# Reading an antibody's interface with a cyanobacterial addiction module protein

The target is an addiction module protein from Cyanobacteriota.

Target sequence: MTQISPQTIYDNLEFIDRIDIAQSAAYRQLAVEALADPELSLEWRKAIADRLNQANNELTIHLVEEDSY

Starting antibody Fv, heavy chain (H:) then light chain (L:), each numbered sequentially: VH: QVQLLESGGKLVKPGGSLRLSCAASGFTLGDYNMIWIRQAPGKGLEWISYIFGVGGVAIYADSLMGRFTISRDNAKNSLYLQMNSLRTEDTAVYYCARDDKFKLSDGGSVLTIAHWGQGTLVTVSS VL: DIVMTQSPLSLPVTPGEPASISCRSSQSLVNDKGKNYLEWYLQKPGQSPQLLIYLASNRFSGVPDRFSGSGSGTDFTLKISRVEAEDAGVYYCMQDLHKSITFGGGTKVEIK

Predicted complex (target, then binder):
């Protein structure tokens, strides 16, 4: 009931590079906690991990592009 | 091209330890979830462990929990399997495999393993 | 633990004839969106396994049309419409929905 759904965790990662840094960090932390949750299906843990990885890579690429000048 | 190459398999006595390595090339290992699967001689495939690309999280087959540890070194683009307290039933070919990130349009993810190593043989015998 | 049971264990087939392999799961493999998380792999002699079918019925890239998958819930079938010599090997079903990854015990297809 007070638990955030895996769908919400997954959806919150979609536009991680378009929200403020504090909110981005909070969403990514919730995703890491979901990965460690043994009650989640592998299907959901894998889906969240894949999107979190993509989100981390997008933040890295975004920073490199801003610094490349 | 994507390649996975396992190494470190050898003859080990029961109760011993062994560390297997999997060298990845053609892709960045840290971007992918990775898998160890084994096959005892004349037997079927058995999943061992799965490590997520992020978050420092790994999962293990229940029957092997506590004896084996999966890890990665992204700087060396390598995956490892530490095996302790080895038993004769651990004799198998050990495969390194990649979760190839097949994503569904509805946001789901399907484990598709299209890239396997050639395997490394571990023999546990007195 | 989820149990994946394949039948038959061994299947001798005459070239050009059809083959059918069954996989049964102790729990439903349907996720909350109605998709069946069941995959089929072929391991040819001396080779690493190769992916044939994902989500019960979708052929992976490069897999010939003679392979088809069907079924839902707990019962799944892989069919080969006309077996060729290169199809010899051991076929495995695999589930990736639940808390673990589970392979079936395998079905050995032998060409007579």
């Amino acid at each position: 009931m007070t638990q955030i759904s895996p769908q919400t965790i997954y959806d919150n990662l979609e536009f991680i590079d378009r929200i403020d840094i504090a909110q981005s960090a909070a969403y990514r932390q919730l995703a890491v906690e979901a990965l460690a949750d043994p009650e989640l299906s592998l299907e959901w843990r894998k889906a969240i991990a894949d999107r979190l990885n993509q989100a981390n890579n997008e933040l890295t690429i975004h920073l490199v592009e801003e610094d490349s000048y | 091209q994507v390649q996975l190459l396992e190494s470190g398999g050898k003859l080990v006595k029961p109760g011993g330890s062994l560390r297997l390595s999997c060298a990845a090339s053609g892709f960045t290992l840290g971007d992918y979830n990775m898998i160890w699967i084994r096959q005892a001689p004349g037997k079927g495939l058995e999943w061992i462990s799965y490590i997520f690309g992020v978050g420092g999280v790994a999962i293990y087959a229940d029957s092997l929990m506590g004896r084996f540890t999966i890890s990665r070194d992204n700087a060396k683009n390598s995956l490892y399997l530490q095996m302790n307290s080895l038993r004769t039933e651990d004799t198998a070919v050990y495969y390194c495999a990649r979760d190839d990130k097949f994503k569904l349009s509805d946001g789901g993810s399907v484990l598709t393993i299209a890239h396997w190593g050639q395997g490394t043989l571990v023999t546990v015998s007195s | 633990d989820i149990v994946m049971t394949q039948s038959p264990l061994s299947l001798p087939v005459t070239p050009g004839e059809p083959a059918s392999i069954s996989c049964r799961s102790s729990q439903s493999l349907v996720n909350d969106k109605g998709k069946n998380y069941l995959e089929w792999y072929l391991q040819k002699p001396g080779q690493s396994p190769q992916l044939l079918i994902y989500l019960a019925s979708n052929r992976f890239s490069g897999v010939p049309d003679r392979f088809s998958g069907s079924g839902s819930g707990t019962d799944f079938t892989l069919k080969i419409s006309r077996v060729e010599a290169e199809d010899a090997g051991v076929y495995y079903c695999m589930q990736d929905l639940h808390k673990s990854i589970t392979f079936g015990g395998g079905t050995k297809v032998e060409i007579k």

Every structure here is a computed model, and every verdict on binding comes from computed interface scores, not from experiment.

## CDR-L3 and CDR-H3, beside E43 and D50

Would you expect H:G55M/L:L97K/L:S100N to loosen this binder's hold on the target?

Yes, the hold is predicted to loosen, and the starting design remains the working design. In that design, H:G55 in CDR-H2 lies lightly against the target's V32 and L35. In CDR-L3, L:L97 makes backbone hydrogen bonds with L42 and E43 and rests its side chain on E43, while L:S100 only grazes L42. The model cannot place the substituted binder reliably, so there are no new contacts to compare. Lysine's positive charge ought to suit E43, so charge alone does not explain the loss, and the three substitutions cannot be separated.

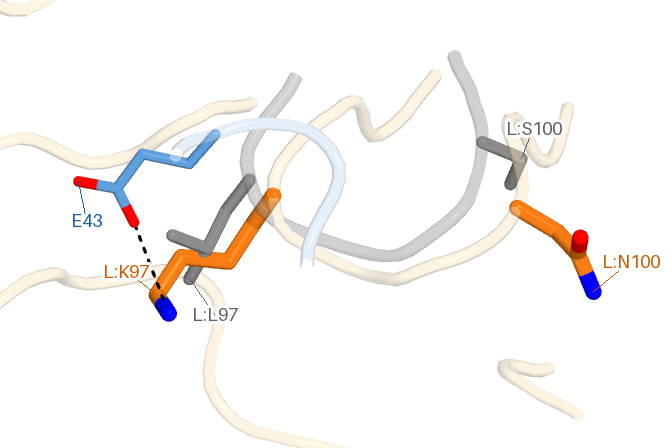
Close-up of L:L97K and L:S100N, with the old side chains in gray, the new ones in orange and the target's E43 in blue. In every panel, a dashed line is a polar contact in that particular model; some don't hold up in repeat predictions, and the text doesn't count them.

Tell me whether H:D31N/H:S109T leaves the binder binding the target better or worse than the working design.

Neither; predicted binding looks about equal, and the working design stays as it is. H:D31, in CDR-H1, lightly touches N53 and N57, and asparagine keeps only the touch on N53. H:S109, in CDR-H3, hydrogen-bonds to K46 and D50 and sits against A47; threonine has only light contacts with E43, K46, A47 and D50. Elsewhere, H:K101 and H:K103 gain salt bridges to D50, and L:D96 gains one to K46. In exchange, H:N33 loses its hydrogen bond to D50, H:D99 its salt bridge to K46, and H:L111 its contact with K46. These gains and losses probably offset each other.

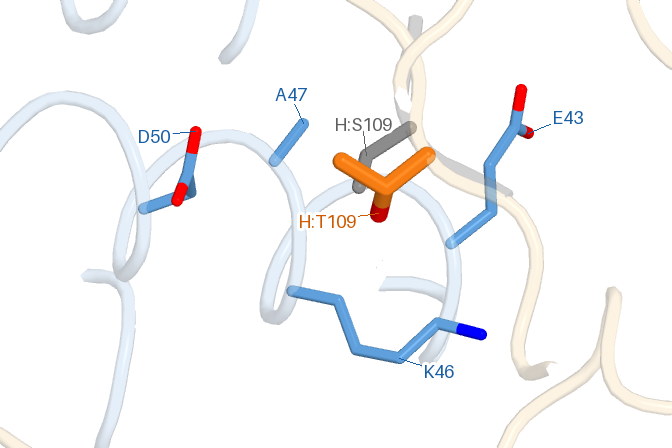
Close-up of H:S109T with the target's E43, K46, A47 and D50.

Does H:K101R/L:D96A confer improved recognition of the target?

No, recognition is predicted to worsen greatly, and neither substitution is kept. H:K101 sits in CDR-H3, lightly touching D50 and N53; L:D96 sits in CDR-L3, lightly touching L42 and E43. Arginine keeps lysine's positive charge, whereas alanine removes aspartate's negative one. The substituted complex has no dependable model, so the contacts cannot say which change does the damage.

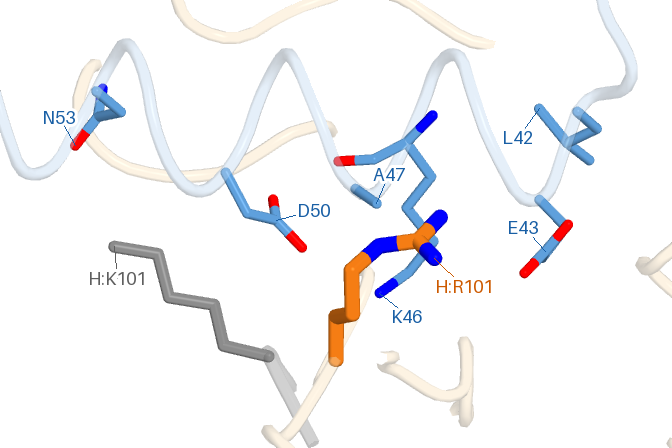
Close-up of H:K101R laid onto the earlier design's pose, with the target's L42, E43, K46, A47, D50 and N53.

## CDR-H2 and CDR-H3, along L42 to N53

Would you expect H:Y50K/H:I59F to loosen this binder's hold on the target?

Yes, the predicted hold loosens by a wide margin, so the working design is unchanged. H:Y50 lays its aromatic side chain against L42 and K46, and its CDR-H2 neighbor H:I59 makes slight contact with L42 and R45. No trustworthy pose emerges for the new pair. A likely contributor is the lysine, which gives up the aromatic ring and brings a positive charge toward K46, though the bulkier phenylalanine may also matter.

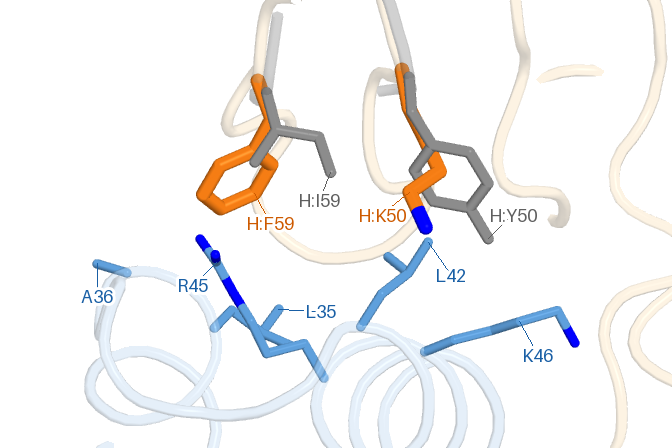
Close-up of H:Y50K and H:I59F laid onto the earlier design's pose, with the target's L35, A36, L42, R45 and K46.

Tell me whether H:V54I/H:D99Y leaves the binder binding the target better or worse than the working design.

Worse, by prediction, and both substitutions are dropped. H:V54, in CDR-H2, nestles against A49, L52 and N53. H:D99, in CDR-H3, contacts K46 and forms a salt bridge with it. Isoleucine is only slightly larger than valine, but tyrosine has no negative charge to offer K46, which may be part of the cost. The new complex is not modelled with confidence, so this stays tentative.

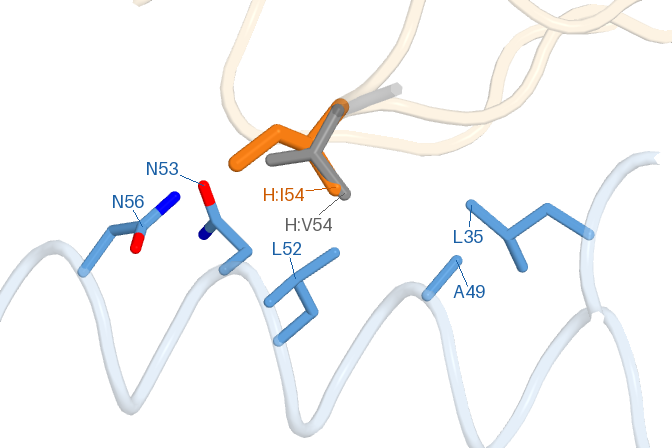
Close-up of H:V54I with the target's L35, A49, L52, N53 and N56.

Does H:V54A/H:S109K/L:K33D confer improved recognition of the target?

No, recognition is expected to be far worse, and the working design stands. Alanine offers less surface than valine to A49, L52 and N53. At H:S109, lysine replaces a serine that hydrogen-bonds to K46 and D50 and touches A47. In CDR-L1, L:K33 merely grazes Q7 before its charge is reversed. With no reliable pose for the result, the contacts cannot divide the blame.

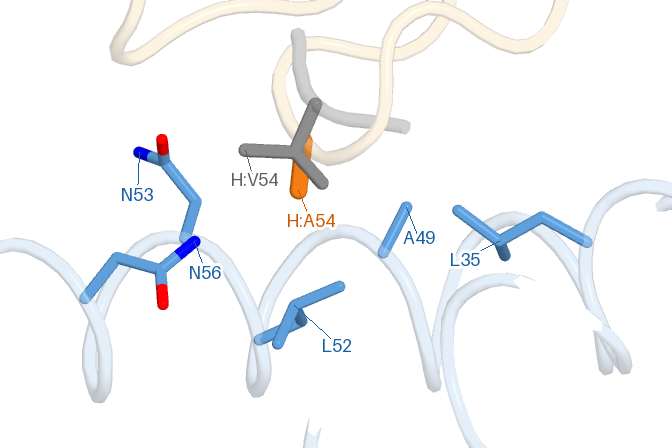
Close-up of H:V54A with the target's L35, A49, L52, N53 and N56.

Would you expect H:G30R/H:G53A/H:S109K to loosen this binder's hold on the target?

No, the predicted hold is essentially unchanged, and the three are not carried forward. In CDR-H1, H:G30 grazes N53, and arginine there makes a hydrogen bond to N53 through its backbone. In CDR-H2, H:G53 has no lasting contact, while alanine lightly touches N53. H:K109 trades serine's hydrogen bonds for a salt bridge with D50 and still contacts A47. L:D96 also gains a salt bridge to K46, but H:N33 loses its hydrogen bond to D50 and H:L111 its contact with K46. The opposite charges of H:K109 and D50 plausibly help to balance the losses.

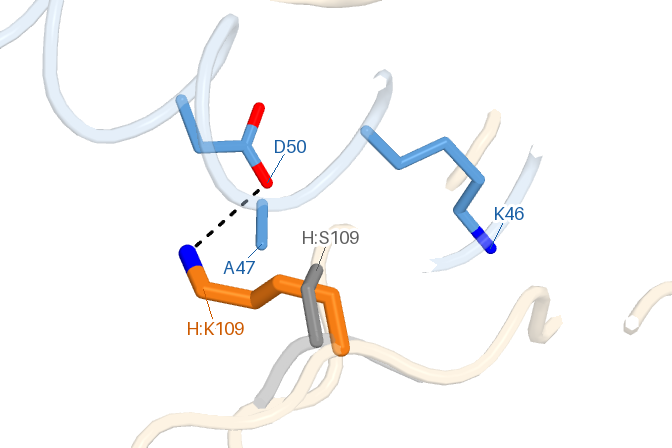
Close-up of H:S109K with the target's K46, A47 and D50.

## CDR-H3 and the light chain, around K46, E43 and E39

Tell me whether H:G53A/H:L104G/H:L111D leaves the binder binding the target better or worse than the working design.

Better, and by a large predicted margin; all three substitutions are carried forward. H:G53 and H:L104, the latter in CDR-H3, have no steady target contact before or after. H:L111, also in CDR-H3, rests on K46, and aspartate keeps that contact. H:K101 now sits against D50, and L:D96 gains a salt bridge to K46. Against this, hydrogen bonds disappear from H:N33 to D50, from the backbone of H:G107 to Y10, and from H:S109 to K46. Aspartate's negative charge beside K46 may help, but the contacts do not explain so large a gain.

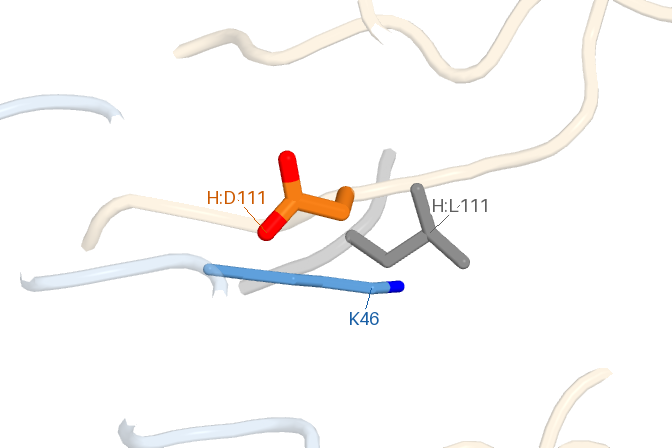
Close-up of H:L111D with the target's K46.

Does H:D111N/L:N31L/L:H98T confer improved recognition of the target?

No, predicted recognition worsens greatly, so the working design keeps H:D111. Asparagine still touches K46 but lacks aspartate's charge. In CDR-L1, L:N31 hydrogen-bonds to E43 and lies against it; leucine only skims S41 and E43. L:T98, in CDR-L3, retains the backbone hydrogen bond with L42. L:Y37 loses its hydrogen bond to E43, and L:D96 now brings its negative charge near that glutamate. Leucine's nonpolar side chain cannot replace asparagine's polar one beside E43, a probable part of the loss.

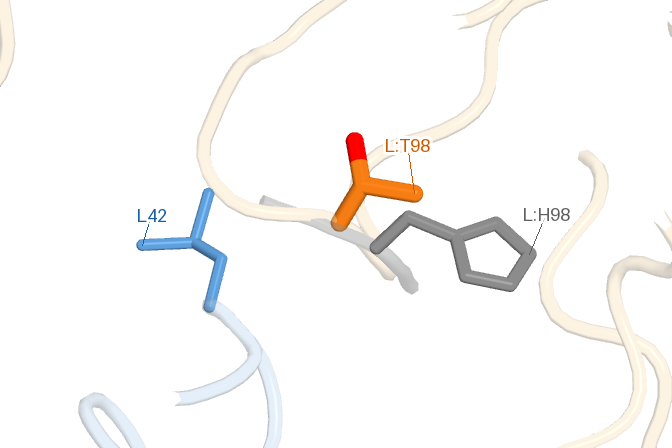
Close-up of L:H98T with the target's L42.

Would you expect H:V54L/H:K101H to loosen this binder's hold on the target?

Yes, it is predicted to loosen, and neither substitution is adopted. H:L54 reaches L52, N53 and N56 but gives up A49. H:H101 keeps its contact with D50 and adds a hydrogen bond to it. L:K33 gains a hydrogen bond to Q7, while H:D111 comes close to the like-charged D50. L:N31 no longer rests on E43, and L:Y37 loses its hydrogen bond there. Leucine's larger side chain may fit less well near A49, but its effect is not isolated.

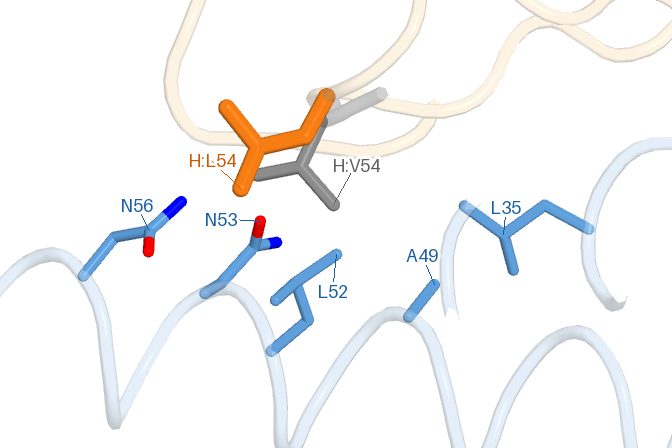
Close-up of H:V54L with the target's L35, A49, L52, N53 and N56.

Tell me whether H:V57A/L:K99R leaves the binder binding the target better or worse than the working design.

Worse, according to the prediction, and the working design is retained. H:V57, in CDR-H2, covers L35 and A36; the smaller alanine keeps only L35. In CDR-L3, L:K99 contacts E39 and forms a salt bridge with it, whereas arginine drifts into slight contact with P38, L40, S41 and L42. A new salt bridge from H:K101 to D50 does not rescue the design, and H:D111 now lies near D50's like charge. Losing the pairing of opposite charges at E39 probably hurts, even though arginine is also positive.

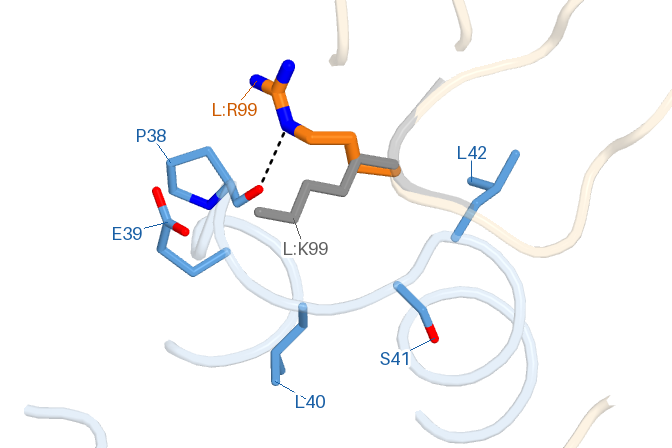
Close-up of L:K99R with the target's P38, E39, L40, S41 and L42.

## CDR-H1, CDR-H2 and their neighbors, from R45 to N57

Does H:Y50N/H:V54T confer improved recognition of the target?

No, recognition is predicted to be much worse, and both substitutions are set aside. H:Y50 rests on K46, but asparagine has only a faint contact with L42. H:T54 preserves valine's contacts with A49, L52 and N53. Gains appear elsewhere: H:D31 hydrogen-bonds to N53, H:F52 meets L42, and H:K101 forms a salt bridge with D50. Since position 54 keeps its contacts, the loss of tyrosine's large aromatic side chain is the likelier problem, though the pair is never split.

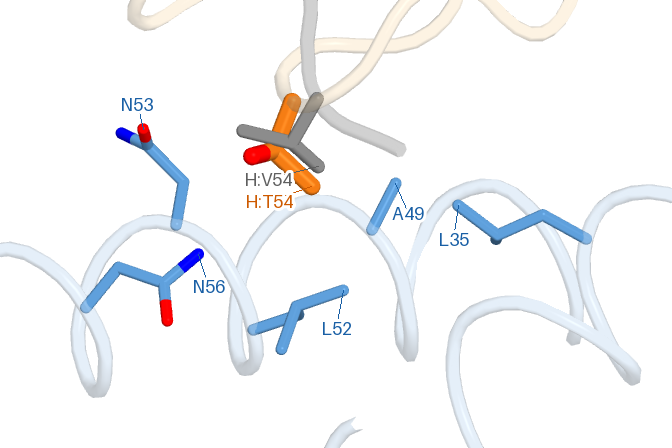
Close-up of H:V54T with the target's L35, A49, L52, N53 and N56.

Would you expect H:G30R/H:K101P to loosen this binder's hold on the target?

No, the prediction is that it tightens, and both substitutions join the working design. H:G30 has no steady contact here, and arginine adds a light one to N57. H:P101 still sits against D50, as lysine does. H:N33 gains a hydrogen bond to D50 and L:K33 one to Q7. On the other side of the ledger, H:D111 lies near D50's like charge, L:N31 no longer rests on E43, and L:Y37 loses its hydrogen bond to E43. Proline has no positive charge to offer D50, so charge pairing there cannot be the source of the gain; the mixed contacts leave it unexplained.

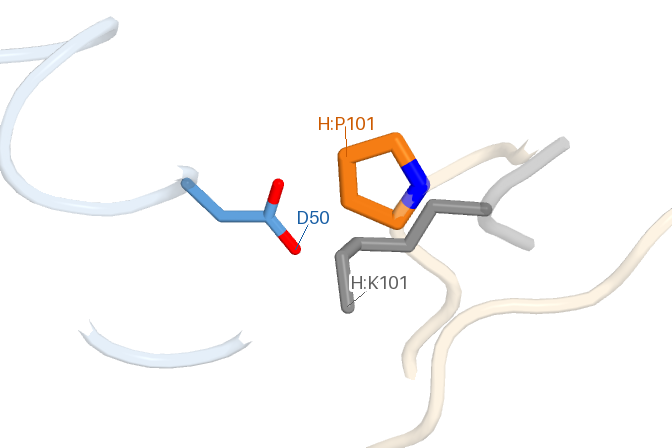
Close-up of H:K101P with the target's D50.

Tell me whether H:V54Y/H:G55Y/L:S100P leaves the binder binding the target better or worse than the working design.

Neither; the two are predicted to bind about equally, and the working design does not change. H:Y54 leaves A49, L52 and N53 for N56. H:Y55 replaces glycine's faint touch on V32 and L35 with firm contacts to V32, L52 and N56, plus a hydrogen bond to N56. H:F52 meets L35, H:A53 meets N53, and L:N31 rests on E43. Meanwhile, L:P100 loses serine's slight touch on L42, L:H98 its backbone hydrogen bond with L42, and L:K99 both its contact and its salt bridge with E39. The larger aromatic surface in CDR-H2 is probably offset by these light-chain losses.

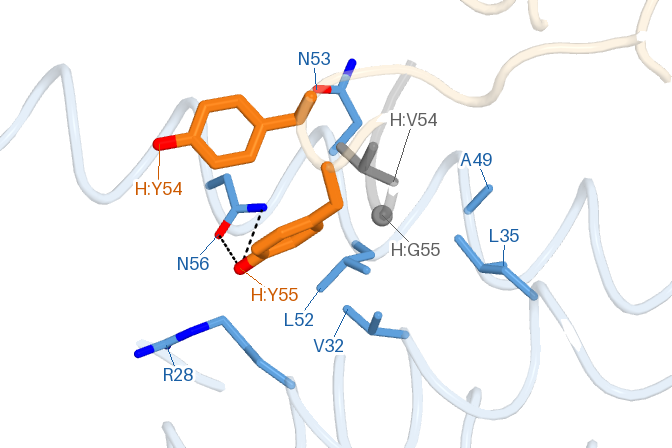
Close-up of H:V54Y and H:G55Y with the target's R28, V32, L35, A49, L52, N53 and N56.

Does H:I59L/L:Y37K confer improved recognition of the target?

No; recognition is predicted to be much the same, and neither substitution is taken up. H:I59 grazes L42 and R45, while leucine settles against R45. L:Y37, in CDR-L1, rests on E43, and so does lysine. H:F52 gains L35, L:N31 regains E43, and L:D32 hydrogen-bonds to W44. Lysine's charge is suited to E43, yet these apparent gains bring no predicted advantage, and the contacts do not show why.

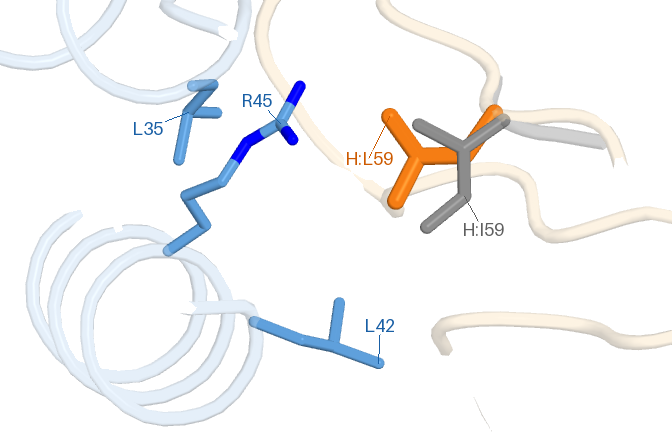
Close-up of H:I59L with the target's L35, L42 and R45.

## The whole interface

Which design stands at the end? It is the one carrying H:G30R, H:G53A, H:K101P, H:L104G and H:L111D, predicted to bind far better than the start.

Final design: VH: QVQLLESGGKLVKPGGSLRLSCAASGFTLRDYNMIWIRQAPGKGLEWISYIFAVGGVAIYADSLMGRFTISRDNAKNSLYLQMNSLRTEDTAVYYCARDDPFKGSDGGSVDTIAHWGQGTLVTVSS VL: DIVMTQSPLSLPVTPGEPASISCRSSQSLVNDKGKNYLEWYLQKPGQSPQLLIYLASNRFSGVPDRFSGSGSGTDFTLKISRVEAEDAGVYYCMQDLHKSITFGGGTKVEIK

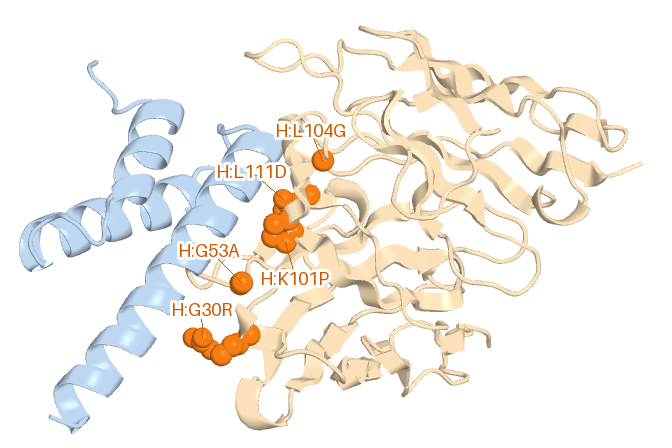
The whole final complex, with the target in pale blue, the binder in pale orange and the side chains that differ from the start as orange spheres.

What does this target want from a binder? The predictions favor a CDR-H2 that covers the helical surface with well-fitted side chains. H:Y50 calls for an aromatic residue: lysine and asparagine both accompany large losses. H:V54 suits a modest nonpolar side chain against A49, L52 and N53. None of its five replacements brings a gain, although tyrosine, with a second tyrosine beside it, holds level. H:V57 looks worth keeping over L35 and A36.

Around K46, the predictions favor negative charge, supplied by H:D99, H:D111 and L:D96. Steps that remove one of these charges all score worse, though always alongside other substitutions. D50 is less simple: H:N33 can hydrogen-bond to it, but more positive charge nearby is no sure gain, and proline at H:101 appears in a better design while arginine and histidine appear in worse ones.

On the light chain, L:K99 should stay lysine to pair with E39, and L:N31 should stay polar to meet E43. L:L97 and L:H98 hold the target through their backbones, so the loop's shape probably matters as well as its side chains.

What should be avoided? Above all, shrinking or charging H:Y50, stripping the negative charges near K46, and assuming that an added contact means stronger binding. Most substitutions here arrive together, so these are leanings, not proofs.